# Fitting a minibinder to an outer-membrane lipoprotein carrier protein

How do you cover a patch of leucines, isoleucines and a tryptophan when glutamines, asparagines and acidic residues run through and around it? Burying nonpolar surface generally pays, but polar groups that lose their water need new partners. That is the problem posed by this site on the outer-membrane lipoprotein carrier protein from Gammaproteobacteria.

Target sequence: MIKFAGLLVLCLSSLSIAHPNNQFNQFFNGFDSLSANFEQSVYDDNSNLIASNQGEIQFKRPQQLIWHTQIPNDQILLLNNNELWLIDNELEQASLQHIAELKQTPLYWLLNRPNQLVKTPQYAYSENQIDWYTTGQVNQLRFGFQNDTLKGLSLTNELGQIIHIDFSEAIINPNLSTDIFTLDLGPDFDVIR

Starting binder, with 63 residues in three helices: MDESLEFFARFFDRFFEKYKRKKKKGGKFTDPKDYFSNFFIFYYLVYGDSDELYYYFLYFLKK

A model of the two together, with the target as the first chain:
């Protein structure tokens, strides 16, 4: 009896390093629609700020997304009806890609609920009270959480530039009109199909 | 040629032609780096990291 109890204690000791609940899974399983403001910052390899953009995102399951940069330039990534539109309103130009499936893309993690996936981003480290989640060893995309709320994205490109996106004023399950995802291009747009 | 590369290449070629015409007419133009910082994240979100993305970013900065 005592020898058996001693073996159990050793086994429990080896399991003491359990990882906490996955904030990525909790957040992305928790909504059918989402809106937020964003601010994007690009830093060079010396940590100098070299570019800044801001705007809004609006997302509705399944597969409806507006990523709208408003300042300094009016640019939109629009996903609806398996169509991906890249739009520049200032130069009046839009490009269409018909996408049957988004394969192995970072957008995949937004578009699919984590509970429908075999593998999801895992906790990697914490910094300044932000818990960072990553998708793999060489994947530079990181998701930042504080208090179970998405606070940011971060990625590093091959030039050593860091692109950081801060989210604010997130609204979970807003009532989004179905019409906002409808493409509405002016008559003078150059459309590239 | 990769479909993702063709999609952005068609967009960027026409973007450069329009940018050049507006610059010739005079007026205020946004720094090309501001245009590409957002398209860079768009490309990455949709297609992921690739050597082609880096190459087109450098190509645009040369124009």
């Amino acid at each position: 009896m005592i020898k058996f109890a001693g073996l159990l204690v050793l086994c429990l000791s080896s399991l003491s390093i359990a990882h906490p609940n996955n904030q990525f899974n909790q957040f992305f399983n928790g909504f059918d629609s989402l809106s937020a403001n964003f601010e994007q910052s690009v830093y060079d390899d010396n940590s100098n700020l070299i570019a800044s953009n801001q705007g809004e995102i609006q997302f509705k399951r399944p597969q409806q997304l507006i990523w709208h940069t408003q300042i300094p330039n009016d640019q939109i990534l629009l996903l609806n009806n398996n169509e991906l539109w890249l739009i520049d309103n200032e130069l009046e130009q839009a490009s269409l890609q018909h996408i049957a499936e988004l394969k192995q893309t970072p957008l995949y993690w937004l578009l699919n609920r984590p509970n429908q996936l075999v593998k999801t981003p895992q906790y990697a480290y914490s910094e300044n009270q932000i818990d960072w989640y990553t998708t793999g060893q060489v994947n530079q995309l990181r998701f930042g959480f504080q208090n179970d709320t998405l606070k940011g994205l971060s990625l590093t490109n091959e030039l050593g530039q860091i692109i950081h996106i801060d989210f604010s004023e997130a609204i979970i399950n807003p009532n989004l009109s179905t019409d906002i995802f409808t493409l509405d291009l002016g008559p003078d747009f150059d459309v590239i199909r | 040629m990769d479909e993702s590369l063709e999609f952005f290449a068609r967009f960027f070629d026409r973007f450069f032609e329009k940018y050049k015409r507006k610059k010739k007419k005079g007026g205020k133009f946004t720094d090309p780096k501001d245009y590409f910082s957002n398209f860079f994240i768009f490309y990455y979100l949709v297609y992921g990291d690739s050597d082609e993305l880096y190459y087109y970013f450098l190509y645009f900065l040369k124009k």

Every structure and every effect on binding described here is computed, not measured. All edits are to the binder, and each step is made on, and compared with, the best design so far.

## Step 1: positions 41 and 47

With isoleucine 41 to arginine and tyrosine 47 to asparagine, the binder is expected to bind far less tightly. In the second helix, Ile41 rests against the target's Gln40, while Tyr47 grazes the target's Gln97 and Thr105. The variant cannot be placed reliably, so its contacts are unknown. Losing nonpolar surface at either position could be responsible, and both edits are dropped.

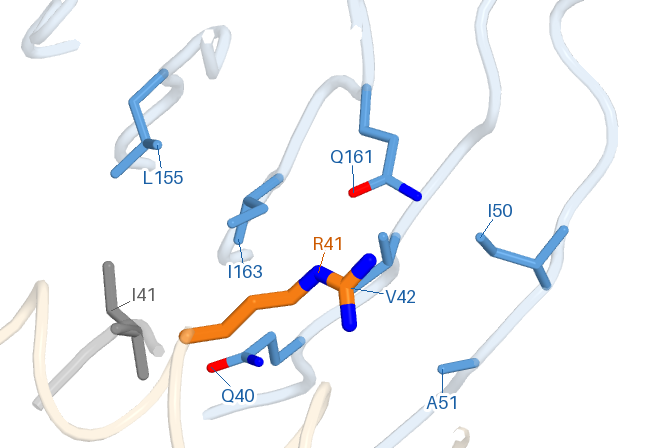
Isoleucine 41 to arginine, laid onto the earlier pose near the target's Gln40 and Val42, with the old side chain gray, the new one orange and target residues blue. Dashes in these pictures mark polar contacts in a single prediction; the discussion ignores those that don't recur across predictions.

## Step 2: positions 40, 46 and 47

Swapped into the best design so far, phenylalanine 40 to methionine, valine 46 to isoleucine and tyrosine 47 to phenylalanine hardly alter predicted binding. Ile46 meets the target's Leu77 and Leu84 just as valine does, and positions 40 and 47 remain peripheral. These conservative edits seem to preserve the fit without adding much, and none is kept.

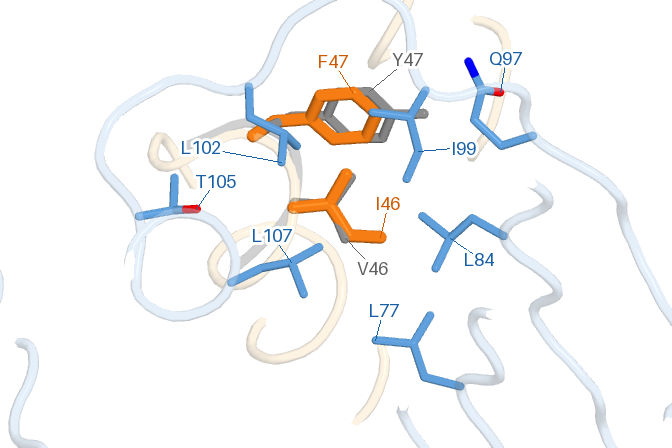
Valine 46 to isoleucine and tyrosine 47 to phenylalanine, with the target's Leu77, Leu84 and Gln97.

## Step 3: positions 3 and 46

Now, when it comes to glutamate 3 to aspartate and valine 46 to phenylalanine, predicted binding gets worse. Glu3 only brushes the target's Gln97, whereas Val46 sits against the target's Leu77 and Leu84. A rigid ring may be too bulky there, though no dependable model of the complex is available to confirm it. Both edits are discarded.

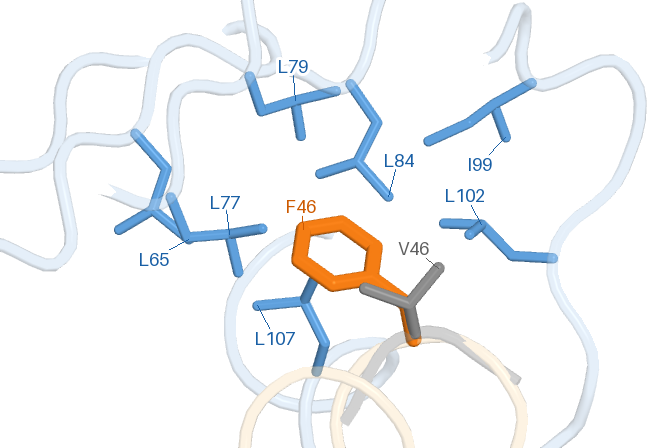
Valine 46 to phenylalanine among the target's Leu77, Leu84 and Leu107.

## Step 4: positions 37 and 40

When serine 37 to glycine and phenylalanine 40 to tyrosine are introduced, the modelled complex is about as tight as before. Both original residues make only glancing contact. Gly37 forms a backbone hydrogen bond to the target's Gln40, and Tyr40 leans on the target's Ile163. The added contacts bring no clear gain, so the starting design stays.

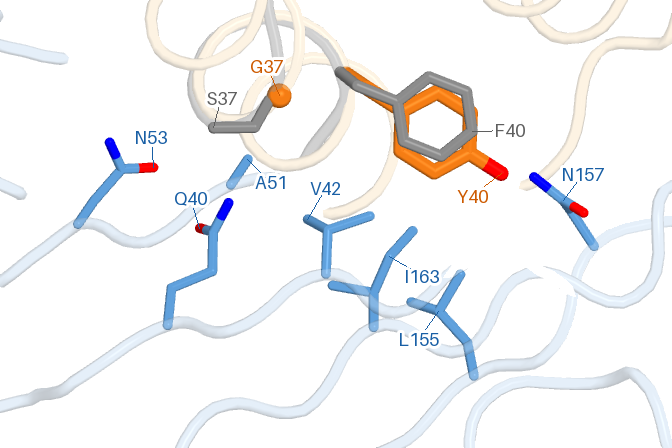
Serine 37 to glycine and phenylalanine 40 to tyrosine, with the target's Gln40 and Ile163.

## Step 5: positions 44 and 45

With tyrosine 44 to asparagine and leucine 45 to serine, the binder is expected to bind much more weakly. Tyr44 covers the target's Leu155. Leu45 nestles against the target's Trp67 and Pro106 and shares a backbone hydrogen bond with its Leu107. The variant has no trustworthy binding geometry, plausibly because small polar side chains fill this greasy area poorly. Neither edit is kept.

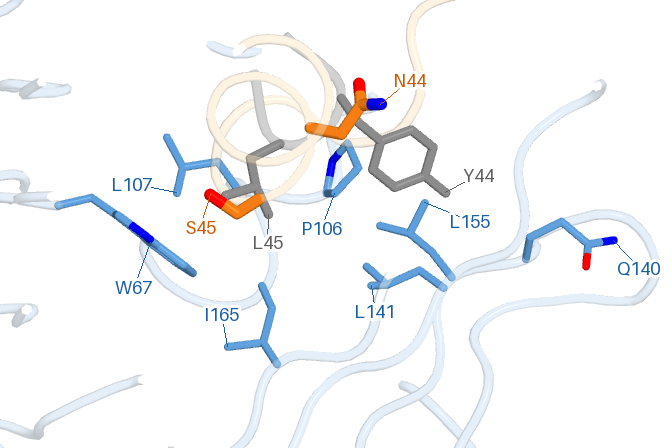
Leucine 45 to serine and tyrosine 44 to asparagine, laid onto the earlier pose by the target's Trp67, Pro106 and Leu155.

## Step 6: positions 18, 38 and 57

Swapping in lysine 18 to serine, asparagine 38 to leucine and phenylalanine 57 to aspartate impairs predicted binding. Lys18 forms a salt bridge with the target's Asp190, Asn38 hydrogen bonds to the target's Thr69 and Gln75, and Phe57 is marginal to the interface. Serine cannot form that bridge, nor can leucine's side chain make those bonds. Still, the variant's placement is uncertain and the blame cannot be divided. All three are dropped.

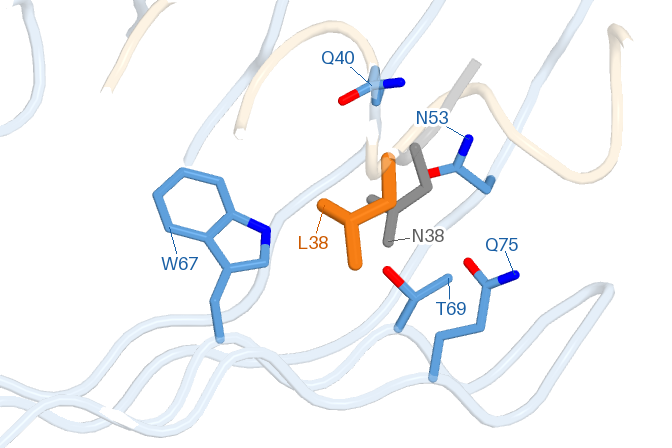
Asparagine 38 to leucine beside the target's Gln40, Thr69 and Gln75.

## Step 7: positions 39 and 45

As for phenylalanine 39 to histidine and leucine 45 to isoleucine, predicted binding gets worse. Phe39 lies against the target's Gln75 and Leu86, and Leu45 against its Trp67. Histidine is more polar than phenylalanine, and isoleucine branches closer to the backbone than leucine. Either might spoil the fit, but the variant yields no convincing complex to inspect. It is set aside.

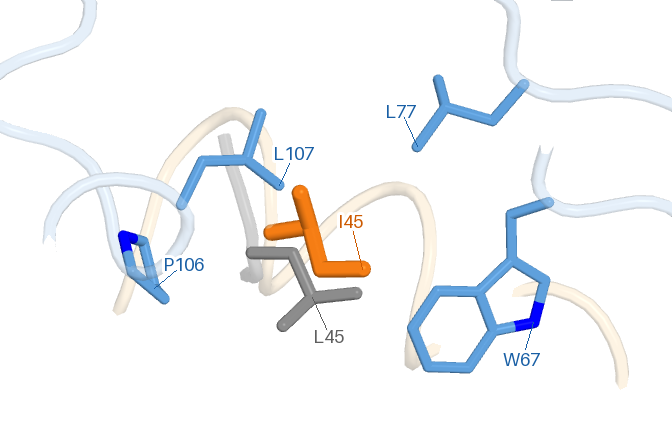
Leucine 45 to isoleucine near the target's Trp67, Pro106 and Leu107.

## Step 8: positions 30, 42 and 44

When threonine 30 to leucine, phenylalanine 42 to threonine and tyrosine 44 to valine are introduced, the predicted complex is essentially no different in strength. Leu30 and Val44 retain contact with the target's Asn73 and Leu155, respectively. Thr42 gives up the ring's contacts with the target's Trp67, Ile76 and Leu86, but keeps Leu77 and hydrogen bonds to Gln75, which may compensate. The edits are not carried forward.

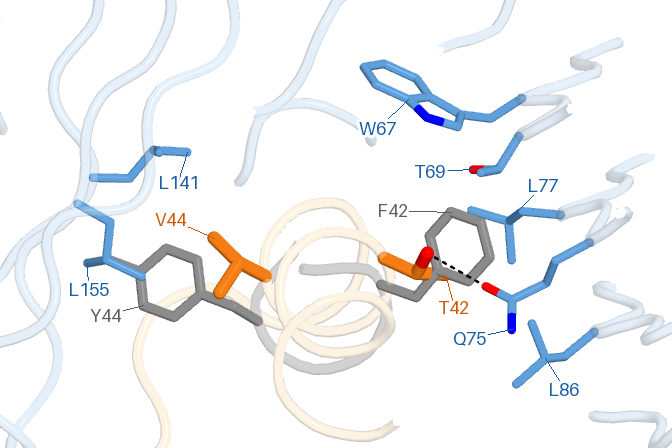
Phenylalanine 42 to threonine and tyrosine 44 to valine, with the target's Gln75, Leu77 and Leu155.

## Step 9: positions 35 and 42

With tyrosine 35 to isoleucine and phenylalanine 42 to tryptophan, the binder is expected to bind more tightly. Position 35 loses its hydrogen bond to the target's Glu90 and now touches the target only lightly. Trp42 meets the same target residues as phenylalanine: Trp67, Gln75, Ile76, Leu77 and Leu86. Its larger ring may fill that space better, although the contacts alone do not explain the gain. Both edits enter the best design so far.

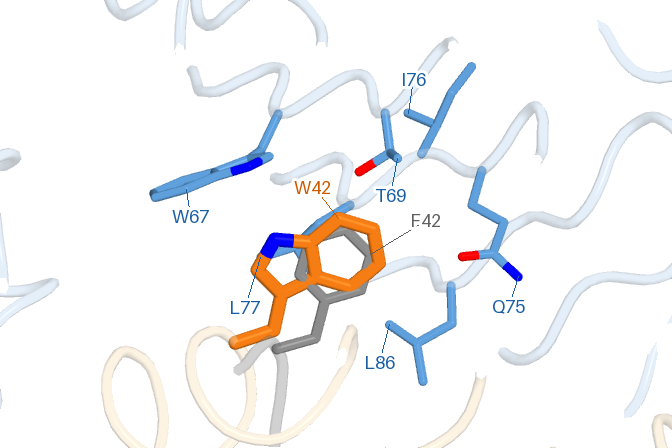
Phenylalanine 42 to tryptophan among the target's Trp67, Gln75, Leu77 and Leu86.

## Step 10: positions 4 and 44

Swapped into this design, serine 4 to aspartate and tyrosine 44 to glutamate leave predicted binding about the same. Asp4 gains a hydrogen bond to the target's Gln97. Tyr44 now reaches the target's Pro106, Gln140, Leu141 and Leu155, and Glu44 trades all that for Ile163. The ring therefore looks dispensable, unless Asp4 masks its loss. This pair is not kept.

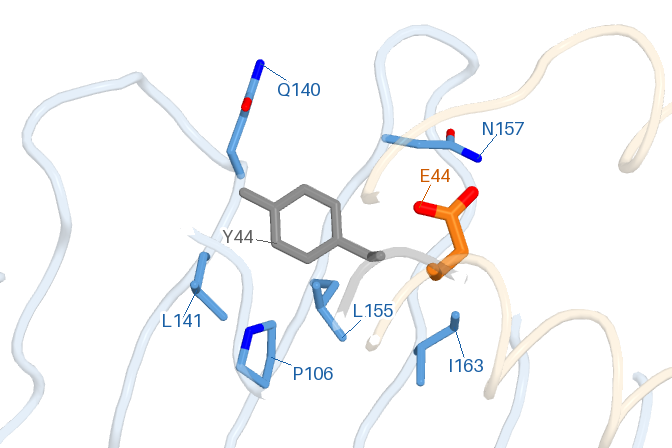
Tyrosine 44 to glutamate near the target's Leu141, Leu155 and Ile163.

## Step 11: positions 45 and 47

Now, when it comes to leucine 45 to glycine and tyrosine 47 to asparagine, predicted binding gets far worse. Glycine removes the side chain facing the target's Trp67 and Pro106, and tends to loosen helices. Tyr47, which now hydrogen bonds to the target's Gln97, is replaced by a much shorter residue. The variant finds no reliable position on the target, and either edit could be the cause. Both are dropped.

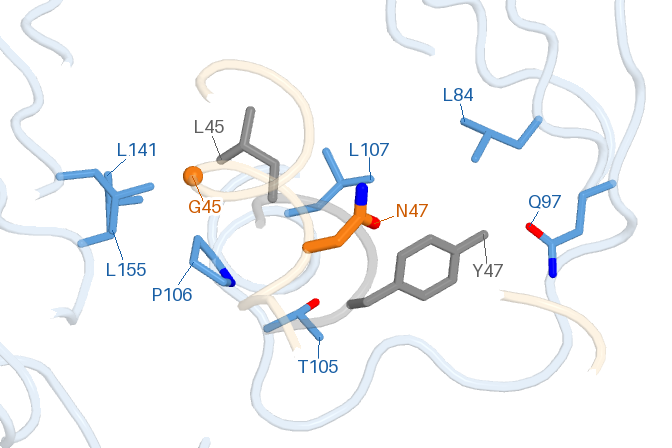
Leucine 45 to glycine and tyrosine 47 to asparagine, laid onto the earlier pose by the target's Gln97, Pro106 and Leu107.

## Step 12: positions 44, 46 and 51

When tyrosine 44 to glutamate, valine 46 to leucine and aspartate 51 to lysine are introduced, the modelled complex is far tighter. In the third helix, Asp51 sits near the like charge of the target's Glu158, whereas Lys51 forms a salt bridge with it and touches the target's Leu159. Val46 contacts the target's Leu84; Leu46 reaches Leu77 and makes a backbone hydrogen bond to Thr105. Glu44 lies along the target's Leu155 and Asn157.

Since Glu44 brings no gain in step 10, relieved repulsion and a better fit at 46 are the likelier explanations, though neither is tested alone. All three edits are carried forward.

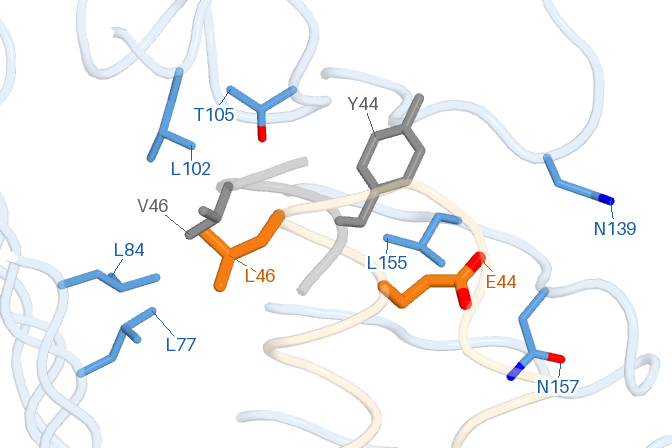
Tyrosine 44 to glutamate and valine 46 to leucine, with the target's Leu77, Thr105, Leu155 and Asn157.

## Step 13: positions 44 and 45

With glutamate 44 to tryptophan and leucine 45 to phenylalanine, the binder is expected to bind far less tightly. Yet Trp44 spreads over the target's Pro106, Leu141, Leu155 and Ile163, and Phe45 adds contacts with the target's Leu65 and Leu77. Backbone hydrogen bonds from binder positions 45 and 46 to the target's Thr105 disappear, suggesting that the rings displace the helix. Touching more residues need not mean fitting better. Both edits are discarded.

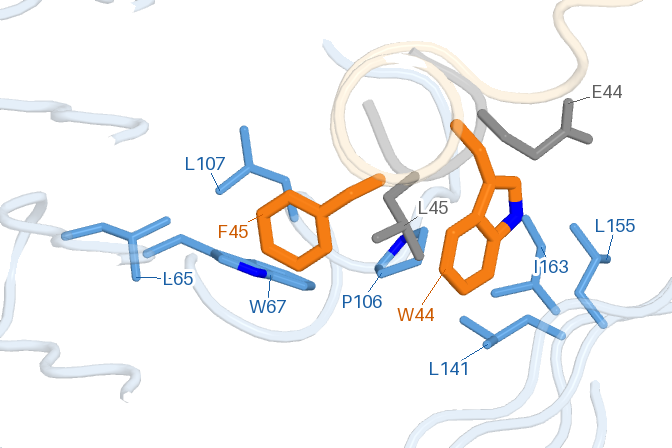
Leucine 45 to phenylalanine and glutamate 44 to tryptophan, with the target's Trp67, Pro106 and Leu155.

## Step 14: positions 15 and 37

Swapping in phenylalanine 15 to leucine and serine 37 to aspartate has little effect on predicted binding. In the first helix, Leu15 keeps contact with the target's Leu91 and adds Asp88 and Gln93, while the binder's Phe7, Phe11 and Arg14 lose some contacts. Asp37, like serine, only skims the target's Ala51. Gains and losses appear to cancel, and neither edit is kept.

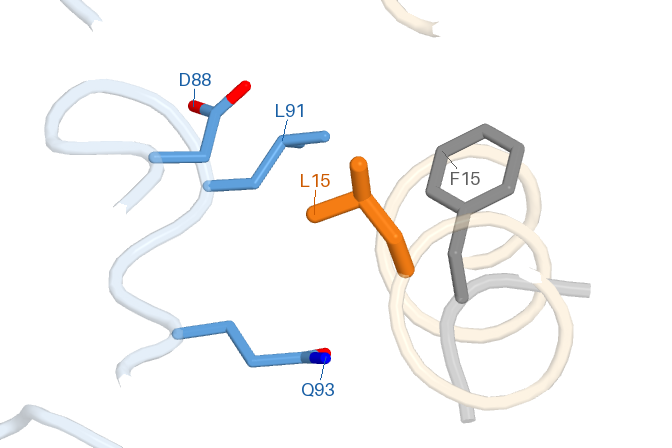
Phenylalanine 15 to leucine beside the target's Asp88, Leu91 and Gln93.

## Step 15: positions 36 and 44

As for phenylalanine 36 to methionine and glutamate 44 to leucine, predicted binding gets much worse. Phe36 touches the target's Leu91, while methionine makes no lasting contact. Leu44 keeps the target's Leu155 but loses Asn157, and the salt bridge from binder Lys51 to target Glu158 vanishes too. These losses may add up, but which edit matters more is unclear. Both are dropped.

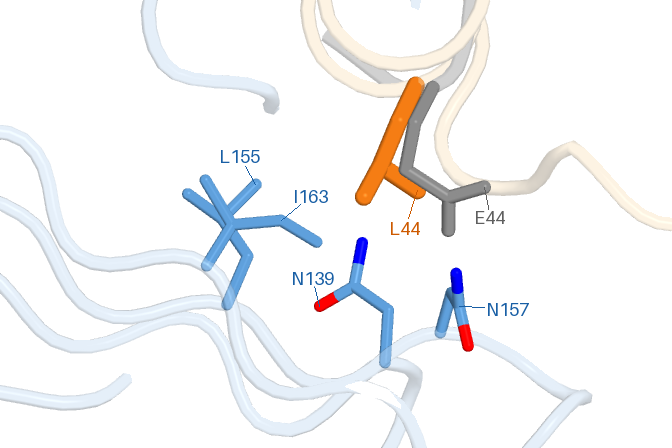
Glutamate 44 to leucine near the target's Leu155, Asn157 and Ile163.

## Step 16: positions 11, 15 and 22

When phenylalanine 11 to valine, phenylalanine 15 to leucine and lysine 22 to arginine are introduced, the predicted complex is about equally tight. Val11 only grazes the target's Leu86 and Gln93, which the ring contacts firmly. Leu15 again adds the target's Asp88 and Gln93. Unlike Lys22, Arg22 engages the target, forming a salt bridge with Glu92. These gains may offset the lost ring contacts, and the variant is not adopted.

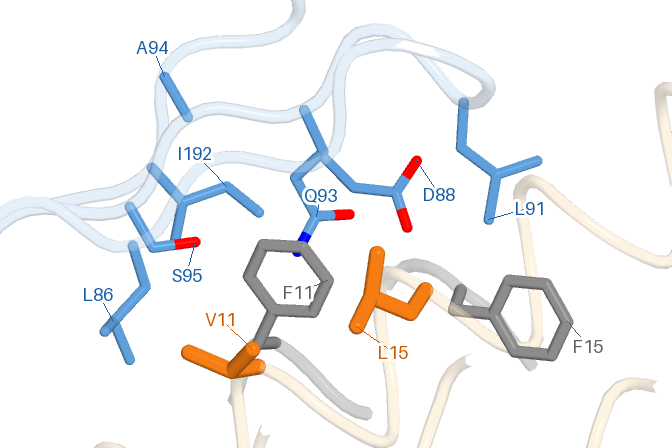
Phenylalanine 11 to valine and phenylalanine 15 to leucine, with the target's Leu86, Leu91 and Gln93.

## Step 17: positions 22 and 30

With lysine 22 to arginine and threonine 30 to lysine, the binder is expected to bind more tightly. Here neither residue at 22 holds a steady target contact, nor does Thr30 in the binder's loop. Lys30 forms a salt bridge with the target's Glu90 and hydrogen bonds to its Asn73 and Pro72 backbone. That suggests lysine's reach and charge drive the gain, although the edit is not isolated. Both edits are kept.

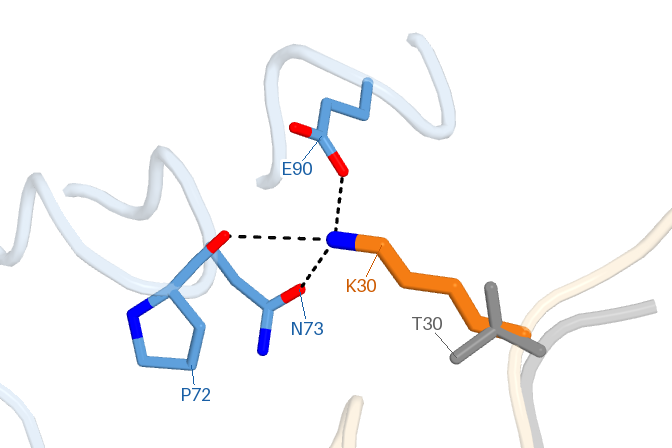
Threonine 30 to lysine beside the target's Pro72, Asn73 and Glu90.

## What this target wants from a binder

The best design overall combines the edits from steps 9, 12 and 17. Its interface is modelled with confidence, and it is predicted to bind far better than the start.

Final sequence: MDESLEFFARFFDRFFEKYKRRKKKGGKFKDPKDIFSNFFIWYELLYGDSKELYYYFLYFLKK

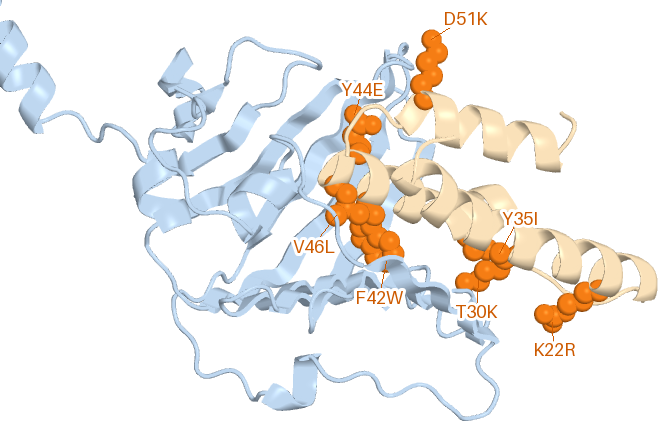
The whole final complex, with the target pale blue, the binder pale orange and side chains that differ from the start as orange spheres.

The predictions favor a well-fitted nonpolar core on the binder's second helix. Trp42, Leu45 and Leu46 cover the target's Trp67, Leu77, Leu84 and Leu107, with Phe39 alongside. Leucine looks safest at 45, since every variant replacing it fares worse, though always with a second edit present. Position 46 seems to want an aliphatic side chain, and 47 an aromatic one. The first helix extends the interface through Phe7, Phe8, Phe11 and Phe15, around the target's Leu86 and Leu91.

Around that core, the predictions favor complementary polar groups. The binder's Asn38 hydrogen bonds to the target's Gln40, Thr69 and Gln75, while Arg14 and Lys18 pair with the target's Asp190. Lysines at 30 and 51 face the target's Glu90 and Glu158, although the salt bridge from 51 is absent in the final model. Glutamate serves at 44, where the tryptophan and leucine variants are predicted to bind far worse.

The models argue against an acid at 51, small or polar residues at 45, asparagine at 47, and extra rings at 45 or 46. Because the edits come in groups, treat these single-position preferences as inferences to test.